# A Minibinder for PsbP: Questions and Answers, Round by Round

The target is PsbP protein from Winogradskyella; the sequence shown may be one domain of it.

Target sequence: MKSTLYIVVFCFCFSFAKSQNKNLKTYKFGAYKLNYPKAWKIQKNPFGFQLLPKEKELIKKRAAFVYIINSKIKKFIGKTDIVSYLKQYAETPDHHIKSKSFRITEIKDNAKYQYKITSEIVFVLSDEISTRVEYFNFSGEFVSSIMYQARKDIFEKYKNDAMLIINSIQQR

Starting binder, 64 residues: MKKIKLTKKEVKEIAKEYAERYPTGLNAYFSLAYVVFNYPNIADDKTILEIIKLYDKYYEEKQK

Folding the sequences together gives this model.
Amino acid sequence: MKSTLYIVVFCFCFSFAKSQNKNLKTYKFGAYKLNYPKAWKIQKNPFGFQLLPKEKELIKKRAAFVYIINSKIKKFIGKTDIVSYLKQYAETPDHHIKSKSFRITEIKDNAKYQYKITSEIVFVLSDEISTRVEYFNFSGEFVSSIMYQARKDIFEKYKNDAMLIINSIQQR
Amino acid sequence: MKKIKLTKKEVKEIAKEYAERYPTGLNAYFSLAYVVFNYPNIADDKTILEIIKLYDKYYEEKQK
């Protein structure tokens, strides 16, 4: 019963992913891989990489992107410590941000991501609002943050592409 | 824009300051990443990697 249900659900998800593969590229990083639209590009740096739509002005201004970061954490005891960690992270001032609002949401029954933070941010050097959604994976002594951020006026335009990237991250 | 040349002492001081200032690695990494992504020519890659390496060292020492 349980195994049969998982097989049916897996096949259904595979069929959806397969129907979108014609315009997708794969990027491998460490023990993981992700898929991304060929209308996006990888940009590497000392912190790893980010993904951006192939739009010259958007790349120049970094107006829409997906970014992945890993950080070592203290050992946590249960859900209360994790929520406290995320509140501390979200509430900590940053010299680059002049205003920020956020909401932390627990994601139930998701094997990859246990929490998300949705934020609206104004950076010190800009009058424009950016919208950010961050998905968090807590595993062992590490937290991974997988982030989609875009200027508010284009956030919805690239959101489906960004979510495709975020949901495609898996072990190789 | 010309790249900023940092001494070994300045690199160490920056990494220490980030480890002391930010309560989570996510905060520090996003703050450093903001600079690197928005000003990609501010320092060479070797210097940025050394700051990250030293930050990770100091942050781990702080967690003990």
């Amino acid at each position: 019963m349980k195994s049969t249900l998982y097989i049916v659900v897996f096949c259904f998800c595979f069929s959806f992913a397969k129907s979108q593969n014609k315009n997708l590229k794969t990027y491998k990083f460490g023990a993981y891989k992700l898929n991304y639209p060929k209308a996006w590009k990888i940009q590497k740096n000392p912190f790893g990489f980010q993904l951006l739509p192939k739009e010259k002005e958007l790349i120049k201004k970094r107006a829409a992107f997906v970014y992945i970061i890993n950080s070592k954490i203290k050992k946590f005891i249960g859900k209360t410590d994790i929520v406290s960690y995320l509140k501390q992270y979200a509430e900590t001032p940053d010299h680059h941000i002049k205003s920020k609002s956020f909401r932390i949401t627990e994601i139930k029954d998701n094997a990859k991501y246990q929490y998300k933070i949705t934020s609206e941010i104004v950076f010190v050097l800009s009058d424009e609002i950016s919208t950010r959604v961050e998905y968090f994976n807590f595993s062992g002594e590490f937290v991974s943050s997988i982030m989609y951020q875009a200027r508010k006026d284009i956030f919805e335009k690239y959101k489906n592409d960004a979510m495709l990237i975020i949901n495609s991250i898996q072990q190789r | 824009m010309k790249k900023i040349k940092l001494t070994k002492k300045e690199v160490k001081e920056i990494a220490k300051e980030y480890a002391e200032r930010y309560p989570t690695g996510l905060n520090a990494y996003f703050s450093l990443a903001y600079v690197v992504f928005n000003y990609p020519n501010i320092a060479d890659d070797k210097t940025i990697l050394e700051i990250i390496k030293l930050y990770d060292k100091y942050y781990e020492e702080k967690q003990k």

All structures and binding effects here are computed, not measured, and may be mistaken.

## 1. Y22T + N27Y + L49V

Q: Round 1 changes the starting binder, the first working design, in a loop (Y22T), helix 2 (N27Y) and helix 3 (L49V). How does predicted binding respond?

A: It is greatly reduced, and the working design stays as it was. N27 packs on the target's Y89 and T92 and hydrogen-bonds to the backbone of Y89. L49 packs on the target's P46, while Y22 makes only slight contact. With the three mutations, the model no longer places the binder confidently, so the new contacts are unknown. Tyrosine is much bulkier than asparagine and may crowd position 27, but the mutations are not separated.

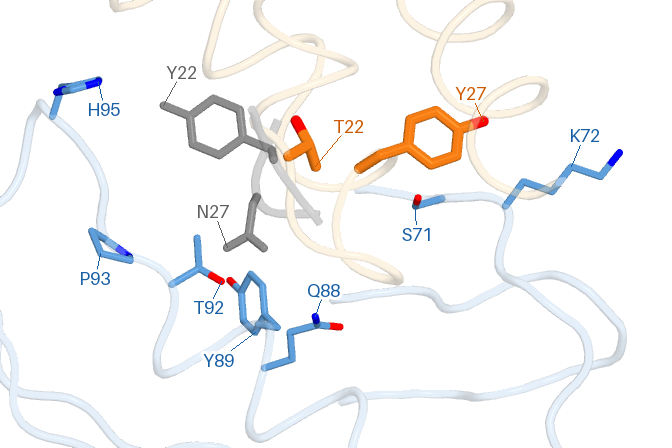
Close-up of N27Y and Y22T, laid onto the earlier design's pose, with old side chains gray, new ones orange and target residues including Y89, T92 and H95 blue. In every panel, a dashed line is a polar contact in that particular model; only those that persist from model to model count as bonds in the text.

## 2. R21Y + T24Y

Q: R21 ends helix 1 and T24 sits in the loop that follows. What does a tyrosine at both positions do?

A: The pair is predicted to be very harmful, so neither mutation is kept. In the working design, T24 packs on the target's Y85 and Y89, and R21 only grazes H95. The variant has no reliable predicted placement. Threonine is small, and tyrosine may be too large for the space beside those two target tyrosines; R21Y could also contribute.

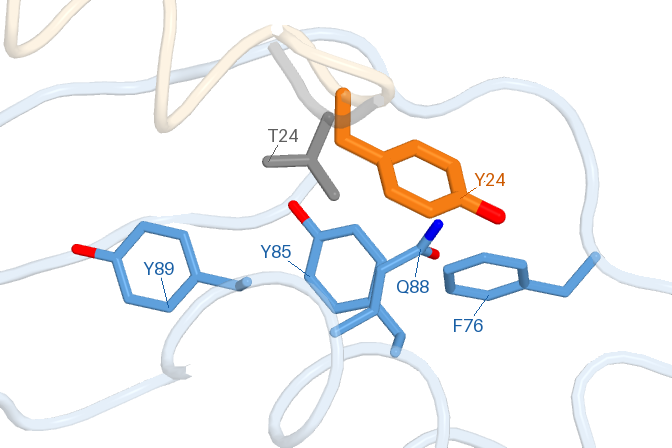
Close-up of T24Y with the target's F76, Y85, Q88 and Y89.

## 3. L26Y + L49I

Q: L26 is near the start of helix 2, and L49 is in helix 3. Does the working design gain from L26Y + L49I?

A: No, this variant is expected to reduce affinity, and it is set aside. L26 packs on the target's S71, Y85, Y89, F136, V143 and S145. Y26 keeps Y89, V143 and S145, picks up I69, I73 and S144, and hydrogen-bonds to the backbone of V143 and S145, but loses S71, Y85 and F136. I49 still packs on P46. Perhaps the larger, more polar tyrosine suits this mostly greasy site less well, despite its new hydrogen bonds.

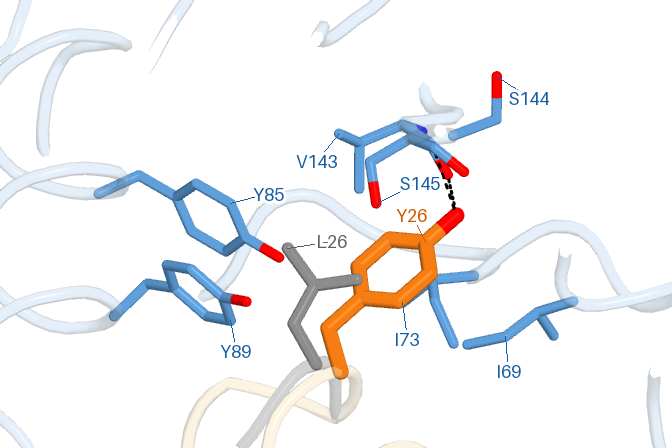
Close-up of L26Y with target residues including I69, Y85, Y89, V143 and S145.

## 4. N27M + L32A

Q: Both residues are in helix 2. How does the working design fare with methionine at 27 and alanine at 32?

A: It is predicted to bind much more weakly, and both mutations are dropped. N27 offers its hydrogen bond to the backbone of the target's Y89 and packs on Y89 and T92; L32 packs on F47. No dependable pose emerges for the variant. Alanine has far less surface than leucine to set against F47, and methionine's side chain cannot replace asparagine's hydrogen bond. Either loss could matter.

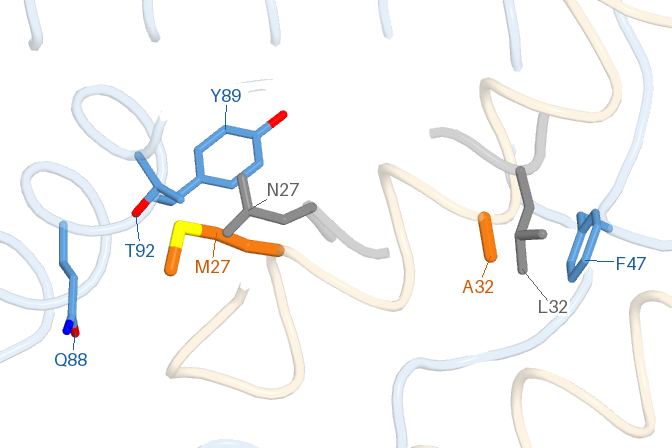
Close-up of N27M and L32A with the target's F47, Q88, Y89 and T92.

## 5. F30Y + A33L

Q: Still in helix 2, F30Y adds a hydroxyl and A33L enlarges a small side chain. What is the effect?

A: Predicted binding is improved, and both mutations join the working design. Y30 keeps all of F30's packing, on the target's Y67, I69, Y89, S145 and M147, and adds a hydrogen bond to S145. L33 touches the same residues as A33, F47 and Y67. The extra hydrogen bond and the larger greasy side chain may both help, though their shares are unknown.

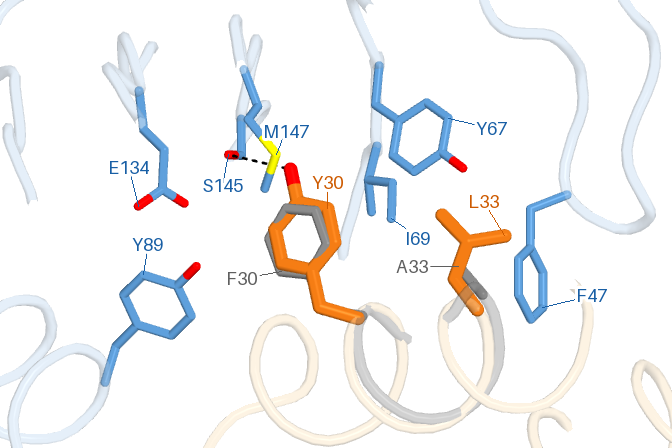
Close-up of F30Y and A33L with target residues including F47, Y67, I69, Y89 and S145.

## 6. L33Q + F37L

Q: L33 is one of the newly adopted residues, and F37 lies one turn further along helix 2. What happens with L33Q + F37L?

A: Affinity is expected to fall sharply, so L33 and F37 remain. Q33 still packs on the target's F47 and Y67, but L37 keeps only R62, where F37 also reached N45 and Q50. Elsewhere, S31 loses its hydrogen bond to H96. Glutamine is polar and leucine smaller than phenylalanine, so the greasy packing is probably poorer at both positions.

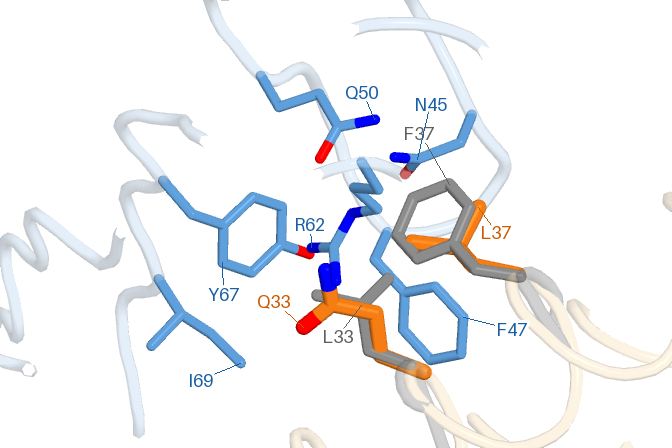
Close-up of L33Q and F37L with target residues including N45, F47, Q50, R62 and Y67.

## 7. Y34W

Q: This round tests one mutation alone, in helix 2. Can tryptophan replace the tyrosine at 34?

A: The swap is predicted to be harmful, and Y34 stays. Yet W34 keeps Y34's packing on the target's H96, F123 and L125 and adds V124. The only loss is elsewhere, where the binder's Y39 no longer packs on L125. These contacts do not clearly explain the result; the larger ring system may simply fit less well.

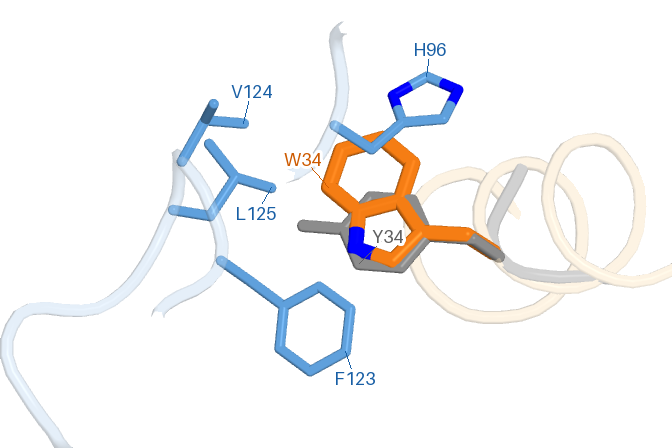
Close-up of Y34W with the target's H96, F123, V124 and L125.

## 8. R21L + T24A

Q: Positions 21 and 24 return, now with leucine and alanine. Is this pair better suited to the working design?

A: Predicted binding is again greatly reduced, and R21 and T24 are retained. T24 packs on the target's Y85 and Y89, whereas R21 has only marginal contact with T92 and H95. The model finds no trustworthy pose for the variant. Alanine is smaller than threonine and may fill the space at 24 too poorly, but R21L changes at the same time.

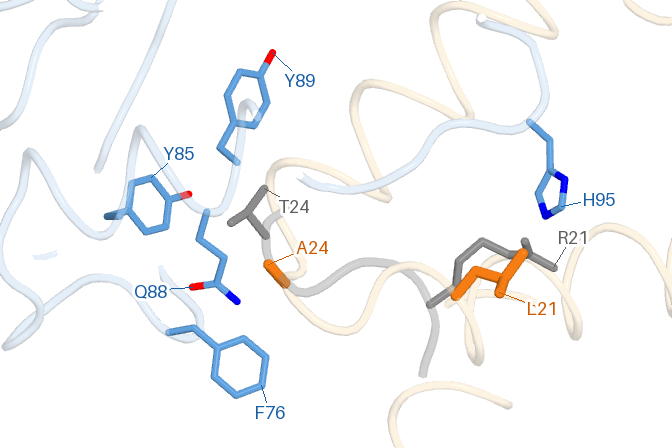
Close-up of T24A and R21L with target residues including Y85, Y89 and H95.

## 9. L26N + E60Y

Q: L26N puts a polar residue in helix 2, and E60Y removes a negative charge from helix 3. What follows?

A: The variant is predicted to bind much more weakly and is not carried forward. N26 gains a hydrogen bond to the target's S145 but packs only on Y89, losing S71, F136 and V143. Y60 packs on K72, I73 and K74 but gives up E60's salt bridge with K72. Less greasy packing at 26 and the lost charge pairing at 60 are both plausible causes.

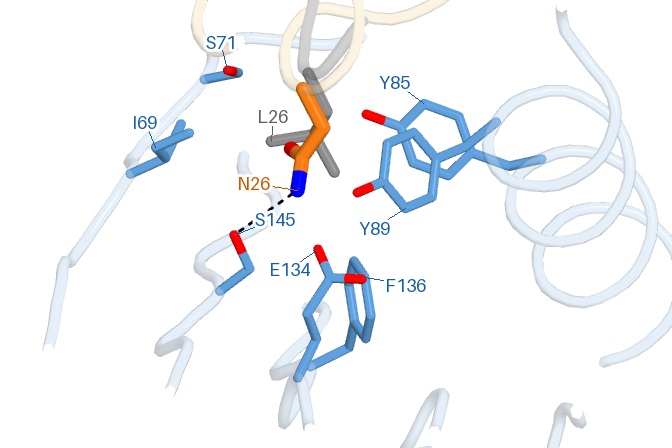
Close-up of L26N with target residues including S71, Y89, F136 and S145.

## 10. T24R + Y30H + Y34L

Q: One loop residue and two helix 2 tyrosines change together. How does the working design take it?

A: Badly: the combination is predicted to be very harmful, and all three are rejected. T24 packs on the target's Y85 and Y89. Y30 packs on Y67, I69, Y89, S145 and M147 and hydrogen-bonds to S145, while Y34 packs on H96, F123 and L125. No firm pose is predicted afterwards. Histidine is smaller and more polar than tyrosine, so it may pack less well at 30, but any of the three could be responsible.

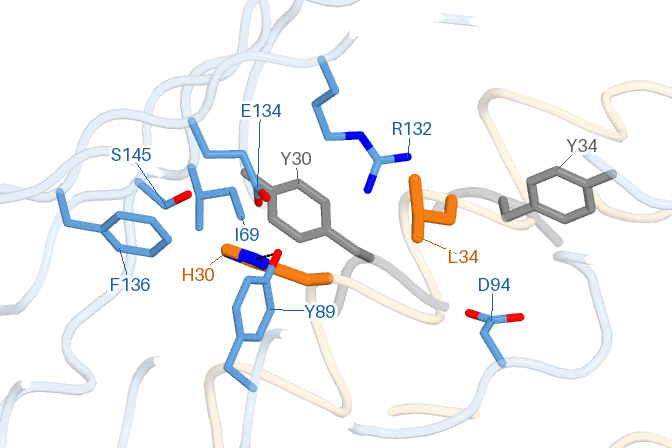
Close-up of Y30H and Y34L with target residues including I69, Y89, D94, E134 and S145.

## 11. Y30F + L32Q

Q: Y30F restores the starting residue at 30, while L32Q brings a polar side chain to 32. Where does this lead?

A: A large drop in affinity is expected, and the working design keeps Y30 and L32. Phenylalanine cannot make Y30's hydrogen bond to the target's S145, and L32 packs on F47. The variant's own contacts cannot be read with confidence. Since F30 was accommodated in the starting design, suspicion leans towards polar glutamine facing F47, though no variant isolates it.

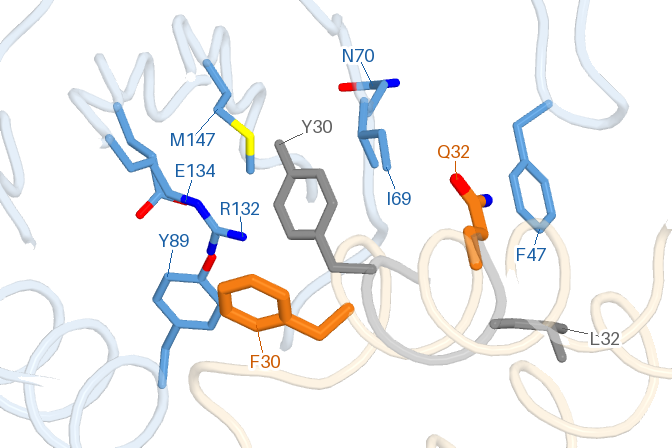
Close-up of Y30F and L32Q, laid onto the earlier design's pose, with target residues including F47, I69, Y89 and M147.

## 12. L26A + Y29W + Q63M

Q: Two mutations fall in helix 2 and one in helix 3. What do they do together?

A: They are expected to reduce affinity greatly, and none is adopted. L26 packs on the target's S71, Y89, F136, V143 and S145, Y29 on I69 and S71, and Q63 on K74. The changed binder cannot be placed reliably. Alanine is much smaller than leucine and would probably give up packing at 26; the parts played by Y29W and Q63M are unknown.

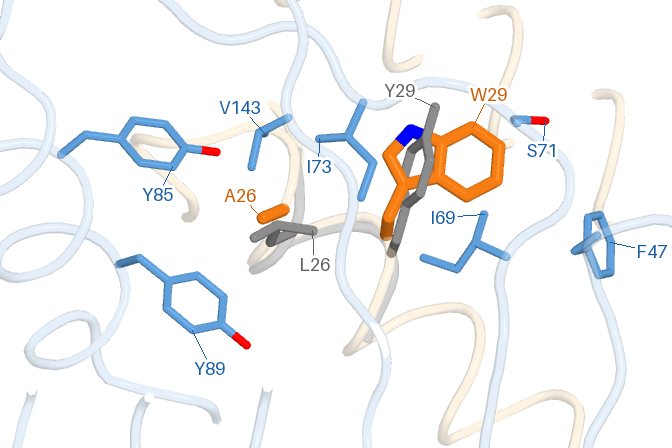
Close-up of L26A and Y29W with target residues including F47, I69, S71, Y89 and V143.

## 13. Y29K

Q: Position 29 in helix 2 is tested by itself, with lysine for tyrosine. What is the result?

A: The mutation is predicted to be helpful and enters the working design. Y29 packs on the target's I69 and S71. K29 packs on F47 and I69 and hydrogen-bonds to the backbone of N70. Lysine's long chain can offer both greasy contact and a polar end, which may be why it suits this spot.

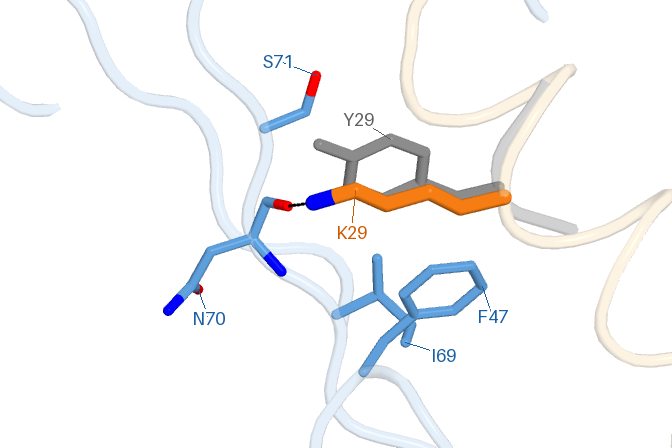
Close-up of Y29K with the target's F47, I69, N70 and S71.

## 14. G25Q + N27Q + I48L

Q: Glutamine goes in at two positions early in helix 2, and leucine replaces isoleucine in helix 3. How does the working design respond?

A: It is predicted to bind more tightly, and all three mutations are carried forward. G25 hardly meets the target, but Q25 hydrogen-bonds to S71 and to the backbone of K72, and packs on K72. Q27 keeps N27's packing on Y89 and T92, while its hydrogen bond moves from the backbone of Y89 to that of T92. L48 packs on P46 and F47, as I48 did. Q25's new polar contacts are a likely source of the gain, though the three are not tested apart.

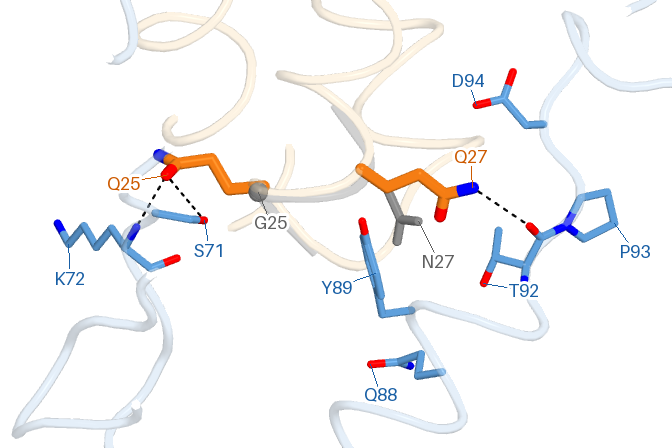
Close-up of N27Q and G25Q with target residues including S71, K72, Y89 and T92.

## 15. Y22R + S31T + D45E

Q: This round alters the loop, helix 2 and helix 3 at once. Does affinity shift?

A: Predicted binding is about unchanged, so the working design stays as it is. Y22 hydrogen-bonds to the target's D94 and H95; R22 forms a salt bridge with D94 instead. The hydrogen bond from position 31 moves from H96 to D94, and E45 still packs on P46. One interaction may roughly replace another here, leaving little net change.

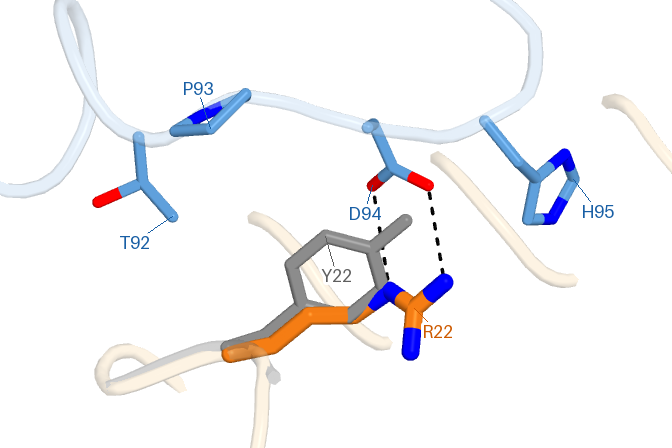
Close-up of Y22R with the target's T92, P93, D94 and H95.

## 16. L26M + Y30R + V35I

Q: All three mutations are in helix 2, and Y30R introduces a positive charge. What becomes of the working design?

A: It loses a great deal of predicted affinity, and the mutations are discarded. M26 keeps its backbone hydrogen bond to the target's S71 and gains V143, but loses I69. I35 packs on H96. R30 forms a salt bridge with E134 and hydrogen bonds to Y89 and S145, but gives up packing on Y67, I69 and S145 and lies near R132. Repulsion between the two positive charges may contribute, though the mutations come as a set.

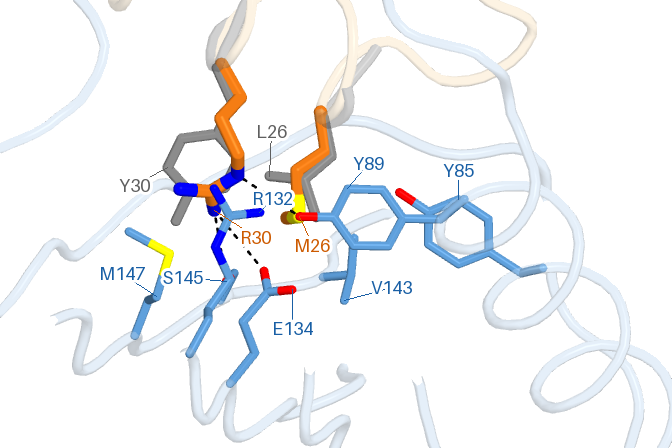
Close-up of L26M and Y30R with target residues including Y89, R132, E134, S145 and M147.

## The best design

The best design overall is the one from round 14, carrying F30Y + A33L + Y29K + G25Q + N27Q + I48L. It is predicted to bind far more tightly than the starting binder.

Final binder: MKKIKLTKKEVKEIAKEYAERYPTQLQAKYSLLYVVFNYPNIADDKTLLEIIKLYDKYYEEKQK

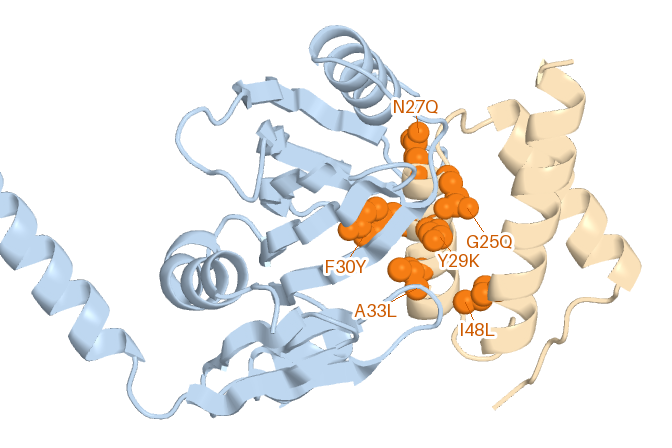
The whole final complex, with the target pale blue, the binder pale orange and the side chains that differ from the start shown as orange spheres.

## What this target wants from a binder

Q: Which positions carry the interface, and what does each need?

A: The predictions favor a helix 2 that mixes greasy and polar side chains. Leucine is the best residue tried at 26, where it meets the target's I69, S71, Y89 and S145; tyrosine, asparagine, alanine and methionine all appear in weaker variants, always with other mutations. Tyrosine at 30 combines packing with a hydrogen bond to S145. Leucines at 32 and 33 suit the greasy area around F47, and phenylalanine at 37 is worth keeping. At 34, tyrosine is favored over tryptophan, a comparison made in isolation.

Polar reach helps at the edges. Lysine at 29, also tested alone, reaches the backbone of N70. Glutamines at 25 and 27 accompany a gain, with contacts to S71, K72, Y89 and T92. In helix 3, leucines at 48 and 49 pack on P46 and F47.

Q: What is best avoided?

A: The predictions speak against polar or shortened side chains facing F47, and against a positive charge at 30, near R132. Threonine at 24 is best left alone, since larger and smaller replacements both occur in much weaker variants. Most of these warnings come from combined mutations, so they are leads to test singly. Position 22 looks more flexible: arginine there, alongside two other changes, leaves predicted binding about the same.